# Editing a nanobody against a DUF6933 protein

The target was a bacterial DUF6933 domain-containing protein, possibly a single domain of a longer chain. The binder was a 118-residue nanobody.

Target sequence: MQLIRCTKKLQKEIGLKNDALVQPDPTPSLLGSWHANLIIIGQSRCVLFVNDKTLFNFLIPDVPKEQFCQLDRLFRDFLQCILAEEGFDTTTTDKILQEYAEIGFANTNSKSVLGSMNDLAQHYKYHIEDAGGVHSYMIPQIVHDLNRMPMSAIAACYPIDALRELYKA

Starting nanobody: QVQLVESGGGLVQPGGSLRLSCVDSRSSRFVFSKNWYRQAPGKERELVAALAMNGRTDYADSVKGRFTISRDNAKNTVYLQMRDLKPEDTAVYYCNLEVSFRSDYNPWGQGTQVTVSS

Structure prediction before any mutation:
């Protein structure tokens, strides 16, 4: 089981109760847990995901209220799509997605990742609004570009570089 | 603006085969599902086959075992292989991509006619 650590705003939107939150005992894994937050852009609910180890990140735009109960499925589907856009082959993508076959939701636990996630959220909001809103065809390019932004909390130059380093053959 | 171009339709005898193609000429985007729909005269448009990004396929009961959906990502193309065609399969076949939760942002092709007649 892998963890997605949700902010209180996101937990409320999902409808998570305290008894549904997973206690922190994560399975050792290569890519590991993620943090997630609800980001309002205009009147639209978006979900930002940030990987704890690499700060690799993506945003799911304009999530309908009824889809929040399947956020684990949305996470996997979007992650698969974004890895394909980044040029990962199917073998590596399947290896990554196997870590997330079973997802638990947990409380946040890292000021550093939350700080990075807040910085990324401001960039996502700015660029999405500049591109015409949450239905813009430019959103995959924005995700691509924001994984090529220097992040002081990681040793690699960019989040995409940190991700690739984990899966170096 | 996305353009989807279907091809491969035509007139075929019962028991025959056709392969429909749909080329997505403008896509570098998140595609959740690649779908084929059909609409017969006087009927509502119905889903025929769907291919999710994870490879899962779904078929209408009326075409299971006869139709196969597939893709060639290098060519940005989705296929519908139709075998053992019946007069009831006569319809305009439409390609559709699911790229957004809002259906009005999900592009449709113009359609290709399939006619099954002796």
């Amino acid at each position: 089981m892998q963890l997605i650590r949700c902010t209180k705003k996101l937990q409320k939107e999902i409808g998570l109760k305290n008894d549904a939150l997973v206690q922190p005992d994560p399975t050792p894994s290569l890519l590991g847990s993620w943090h997630a937050n609800l980001i309002i852009i205009g009147q639209s609910r978006c979900v930002l995901f940030v990987n704890d180890k690499t700060l690799f990140n993506f945003l799911i735009p304009d999530v309908p209220k009824e889809q929040f109960c399947q956020l684990d499925r949305l996470f996997r589907d979007f992650l698969q799509c974004i890895l394909a856009e980044e040029g990962f082959d199917t073998t590596t993508t399947d290896k990554i997605l196997q870590e997330y076959a079973e997802i638990g939701f947990a409380n946040t636990n890292s000021k550093s990742v939350l700080g990075s996630m807040n910085d990324l959220a401001q960039h996502y909001k700015y660029h999405i609004e500049d591109a015409g809103g949450v239905h813009s065809y430019m959103i995959p390019q924005i995700v691509h570009d924001l994984n090529r932004m220097p992040m002081s909390a990681i040793a690699a130059c960019y989040p995409i570089d940190a991700l690739r380093e984990l899966y170096k053959a | 603006q996305v353009q989807l171009v279907e091809s491969g339709g035509g007139l075929v005898q019962p028991g025959g085969s056709l392969r429909l193609s749909c080329v997505d000429s403008r896509s570098s985007r998140f595609v959740f599902s690649k779908n084929w729909y059909r609409q017969a005269p006087g009927k509502e448009r119905e889903l025929v086959a769907a291919l999710a990004m994870n490879g899962r396929t779904d078929y209408a009961d009326s075409v299971k075992g006869r139709f196969t959906i597939s893709r060639d990502n290098a060519k940005n193309t989705v296929y519908l292989q139709m075998r053992d065609l019946k007069p009831e399969d006569t319809a305009v076949y439409y390609c559709n991509l699911e790229v957004s939760f809002r259906s009005d942002y999900n592009p449709w092709g113009q359609g290709t006619q399939v006619t099954v007649s002796s």

The site comprised helical residues, including L74, F78, C81, I82, E85 and I139 to V143, together with the P61 to P64 loop and the loop residue H135. Numbering runs sequentially along each chain, not by an antibody scheme.

All structures and outcomes here were computed, not measured. Each mutant was compared with the baseline, the best design up to that point.

## F30W

The first edit enlarged F30 in the binder's CDR1. Its original contacts were unknown, because the starting nanobody could not be placed reliably on the target.

The modelled interface improved, and this mutant became the baseline. W30 lay against target P61, F78, C81, I82, I139, P140 and V143, a hydrophobic patch that probably suited the broad indole ring.

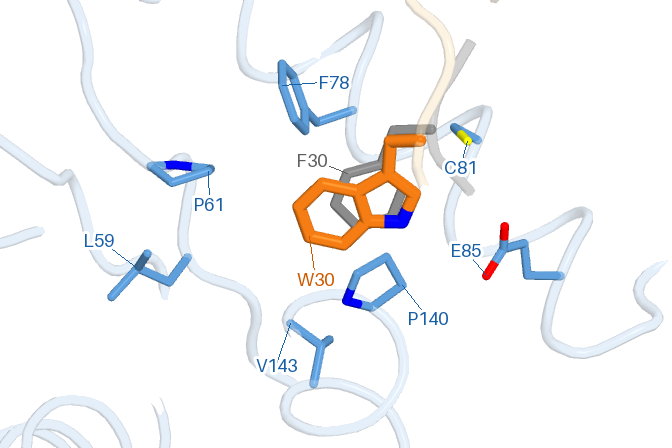
F30W near target F78, C81, P140 and V143, with the old side chain gray, the new one orange and target residues blue. Only one of the repeated predictions is pictured each time, with dashes for its possible hydrogen bonds; some don't hold up in repeat predictions, and the text doesn't count them.

## Y105R

In CDR3, Y105 rested against target H135 and was exchanged for arginine.

Predicted binding was sharply reduced, and no dependable pose remained. A flexible, charged chain may have been a poor substitute for a ring beside the histidine.

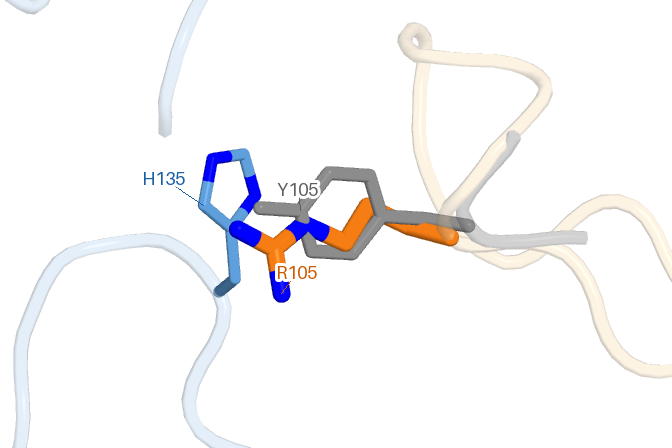
Y105R beside target H135.

## F101Y

This edit added a hydroxyl to CDR3 residue F101, which touched target V63, P64, Q67 and L74.

The result was a large predicted loss, with the nanobody's placement now uncertain. The hydroxyl plausibly brought unwanted length and polarity into a mostly nonpolar recess.

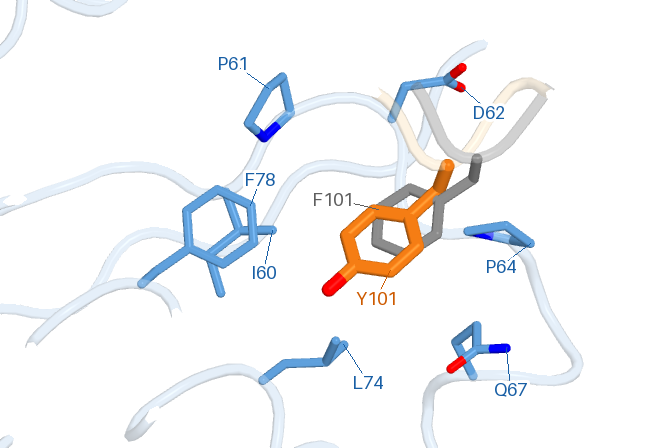
F101Y near target P64, Q67, L74 and F78.

## Y105T

Binder Y105, still against target H135, was next replaced by the small, branched threonine.

The modelled interface deteriorated badly and lost its defined pose. Neither a long cation nor a short alcohol had replaced tyrosine, suggesting that its ring mattered.

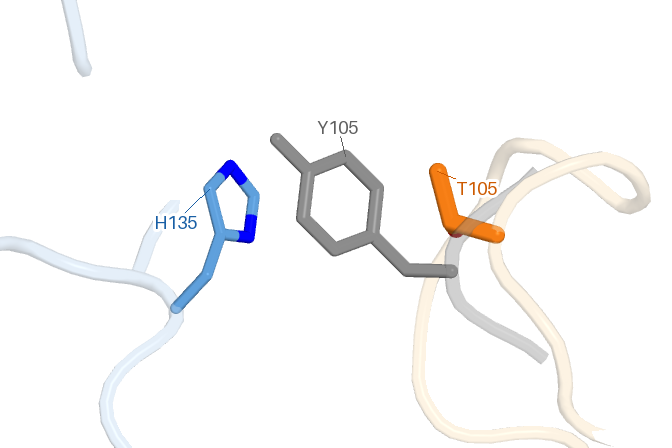
Y105T, overlaid on the baseline pose, beside target H135.

## F32Q, N54D, G55Q and F101S

Four edits came together. In CDR1, F32 contacted target F78. In CDR2, N54 grazed D77 and Q80, while G55 had no consistent partner. F101 occupied the recess by V63, P64, Q67 and L74.

Predicted binding fell steeply, leaving no trustworthy pose. Removing two aromatic rings could explain this, as could placing an acid near target D77, but the effects were not separable.

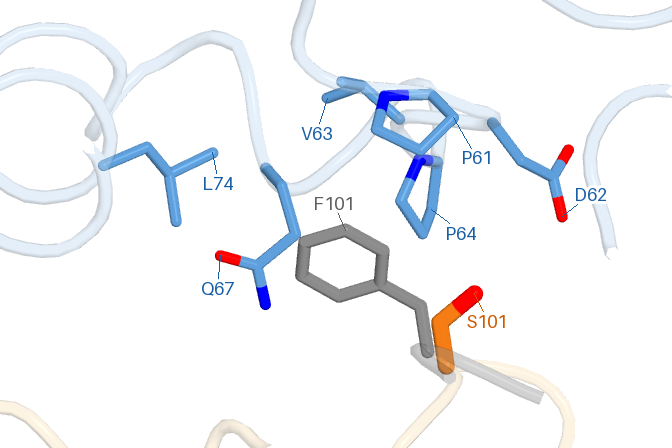
F101S, overlaid on the baseline pose, near target V63, P64, Q67 and L74.

## F101L

Here leucine replaced the binder's F101 ring against target V63, P64, Q67 and L74.

A large predicted gain made this mutant the baseline. L101 kept V63, P64 and L74, and reached F78 in place of Q67. CDR1 contacts also shifted: binder R29 left target Y137, touched P140 and formed a salt bridge with E85, while W30 lost P61. A smaller hydrophobic side chain probably fitted the recess better and let the nanobody settle differently.

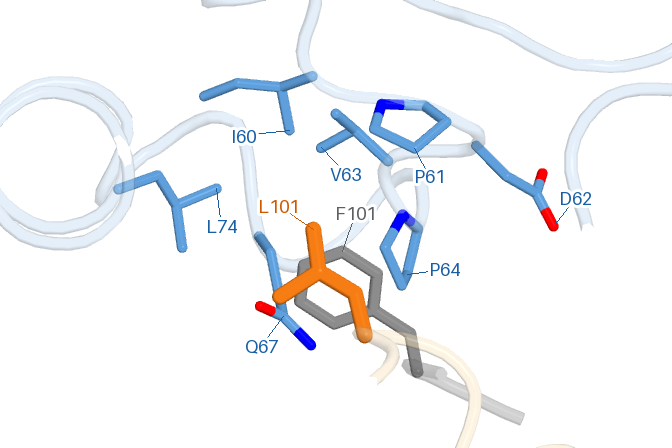
F101L near target V63, P64, Q67 and L74.

## S28T, F32L, M53I and D104E

Binder F32 now touched target D77, F78 and C81, and M53 in CDR2 touched D77, Q80 and C81. Neither S28 in CDR1 nor D104 in CDR3 made a persistent contact.

Together the edits improved predicted binding, and all four were carried forward. L32 retained D77 and F78, while I53 kept methionine's partners and added a backbone hydrogen bond to Q80. T28 and E104 stayed disengaged, and binder R26 lost contact with target Y137. Compact aliphatic side chains may have sat better against the helix, although no single edit could be credited.

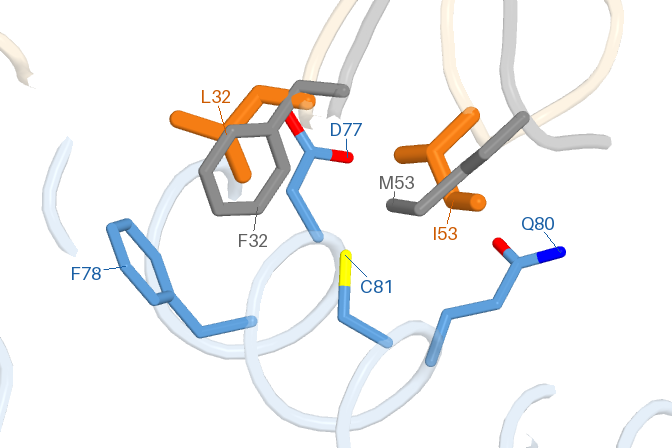
M53I and F32L against target D77, F78, Q80 and C81.

## W30D

Aspartate replaced binder W30, which covered target F78, C81, I82, I139, P140 and V143.

The modelled interface deteriorated severely, and the pose became unreliable. A short carboxylate would presumably leave this greasy patch uncovered and bring negative charge near target E85.

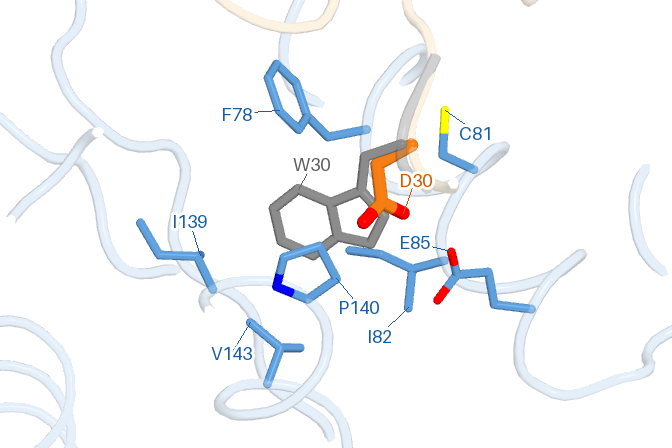
W30D, overlaid on the baseline pose, near target F78, C81, I82, E85 and P140.

## W30V, V31M, L32I and Y105N

These edits changed binder W30 on the hydrophobic patch, V31 at the edge of target C81, L32 against D77 and F78, and Y105 against H135.

The predicted loss was large, with no convincing placement. Valine was probably too small for the patch, but removing Y105 had already proved costly alone, so the cause remained ambiguous.

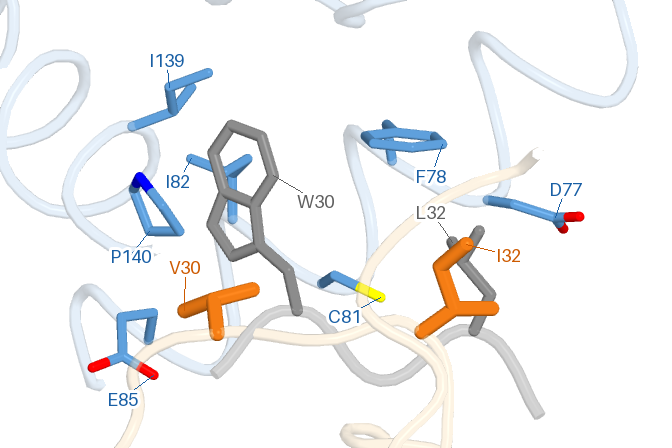
W30V and L32I near target D77, F78, C81, I82 and P140.

## L101T

Threonine was introduced at binder L101, which sat among target V63, P64, L74 and F78.

Predicted binding was reduced. T101 still touched P64 and F78, donated a hydrogen bond to the D62 backbone, and used its own backbone to bond with Q67. These polar contacts apparently did not repay the loss of V63 and L74.

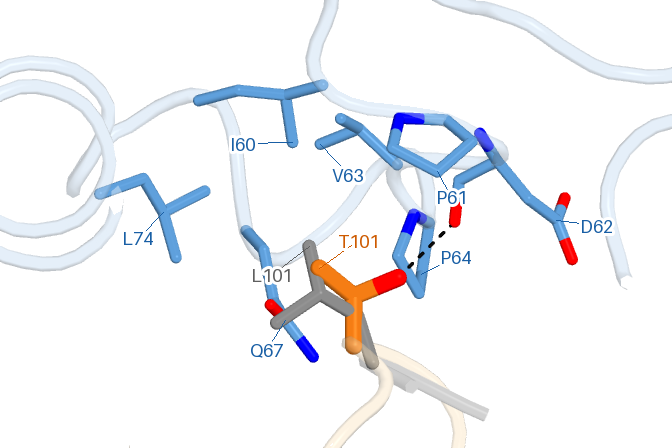
L101T near target D62, V63, P64, Q67 and L74.

## R102K

CDR3 residue R102 lay along target D62, P64 and H135, forming a salt bridge with D62. This edit substituted lysine.

The modelled interface was essentially unchanged, and the baseline kept arginine. K102 preserved the salt bridge and the P64 contact but lost H135, while binder L101 gained a backbone hydrogen bond to target Q67. Positive charge seemed more important than which side chain supplied it.

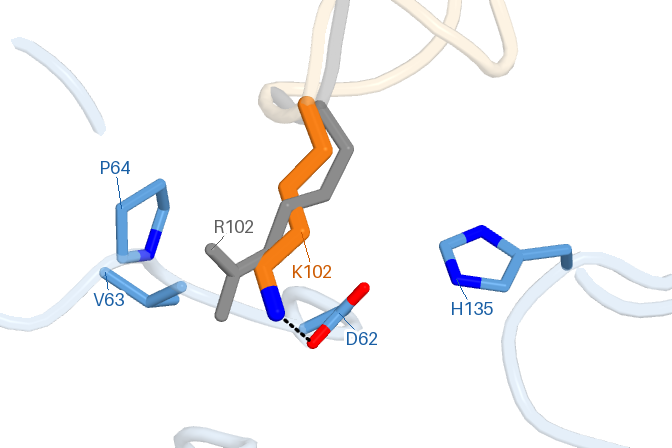
R102K near target D62, P64 and H135.

## W30F

Binder W30, spanning target F78, C81, I82, I139, P140 and V143, was returned to the original phenylalanine.

Predicted binding stayed about level, and W30 was retained. F30 held C81, I82, P140 and V143, gave up F78 and I139, and touched E85. Tryptophan's early advantage had not persisted, perhaps because the intervening edits supported the pose well enough for either ring.

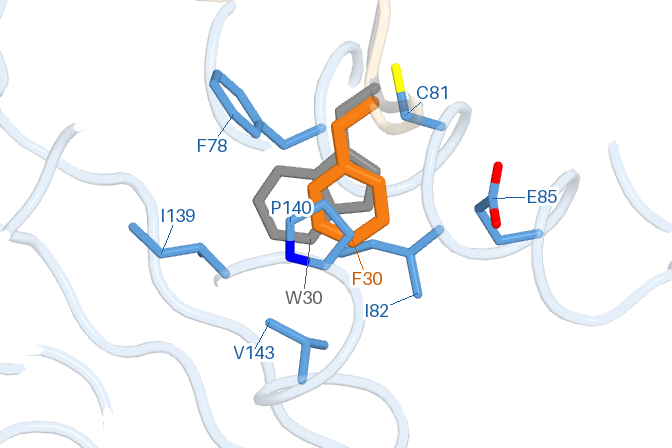
W30F against target F78, C81, I82, E85, P140 and V143.

## R29F, W30S, L32D and S100R

Binder R29 formed a salt bridge with target E85, hydrogen-bonded to Q141 and touched P140. W30 covered the hydrophobic patch, L32 met D77 and F78, and CDR3 residue S100 brushed H135.

Editing all four brought a large predicted loss and no reliable pose. Likely contributors were the missing salt bridge, the missing ring and an acid beside target D77, though none was isolated.

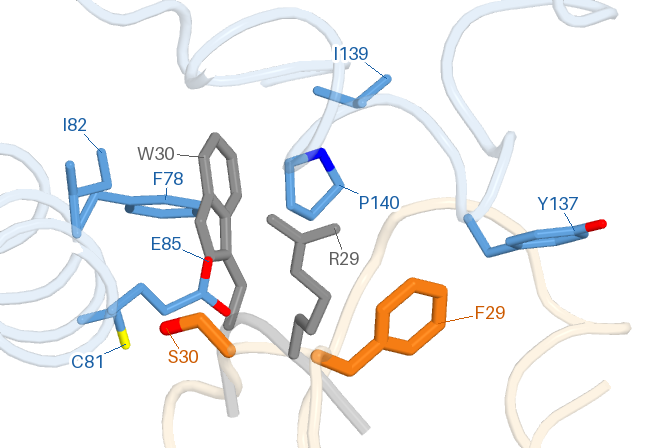
W30S and R29F, overlaid on the baseline pose, near target F78, I82, E85 and P140.

## R29T, V31I, R102Y and Y105N

This mutant replaced binder R29 and R102, the salt-bridge partners of target E85 and D62. It also changed V31, lightly touching C81, and Y105, against H135.

The modelled interface deteriorated markedly, and the nanobody could no longer be positioned with confidence. Losing both basic residues may have hurt, but losing Y105 could have been enough.

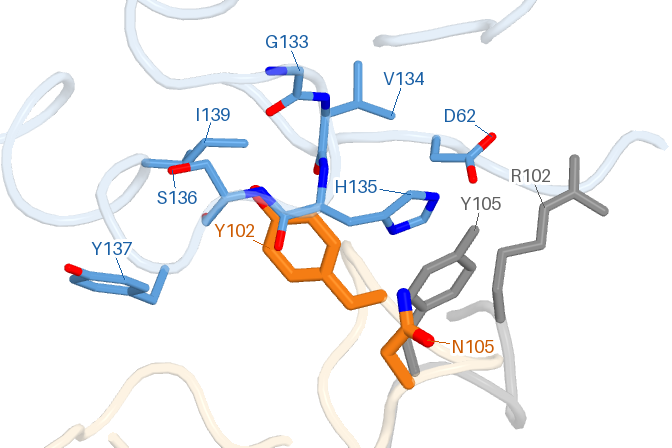
R102Y and Y105N, overlaid on the baseline pose, near target D62 and H135.

## L101Q

Glutamine replaced binder L101 in the recess lined by target V63, P64, L74 and F78.

Predicted binding was reduced, and the baseline stood. Q101 kept only P64, suggesting that a polar amide suited this hydrophobic recess poorly despite being close to leucine in size.

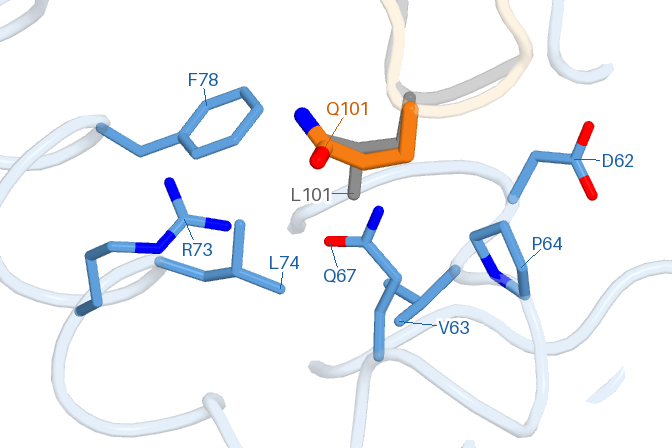
L101Q near target V63, P64, L74 and F78.

## The best design

The best design carried S28T, F30W, F32L, M53I, F101L and D104E. Its modelled interface was confidently defined and far better than that of the start.

Final nanobody: QVQLVESGGGLVQPGGSLRLSCVDSRSTRWVLSKNWYRQAPGKERELVAALAINGRTDYADSVKGRFTISRDNAKNTVYLQMRDLKPEDTAVYYCNLEVSLRSEYNPWGQGTQVTVSS

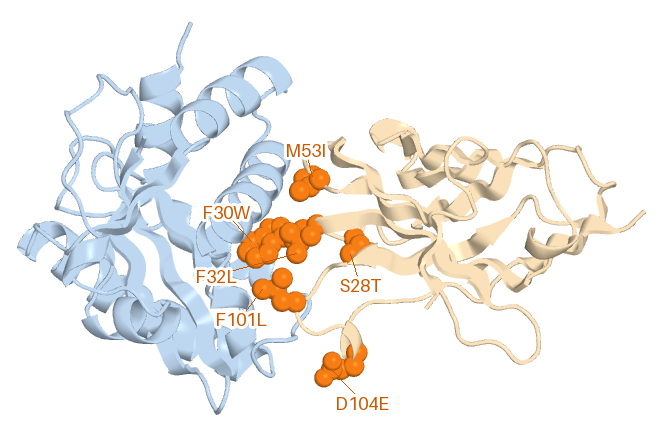
The final complex, with the target pale blue, the binder pale orange and side chains differing from the start as orange spheres.

## What the target wants

The predictions favored two hydrophobic anchors. Binder position 30 suited an aromatic ring over target C81, I82, P140 and V143, with tryptophan and phenylalanine comparable in the final background. Position 101 suited leucine against V63, P64, L74 and F78, more than phenylalanine or any polar residue tried.

Around these, the models favored tyrosine at 105 against target H135 and accepted either arginine or lysine at 102 opposite D62. Binder R29 paired with target E85, and L32 and I53 lay along the helix from D77 to C81, although these positions were never edited alone.

The predictions argued against aspartate at 30, polar groups at 101 and removing the ring at 105. Extra hydrogen bonds at 101 did not make up for lost hydrophobic packing.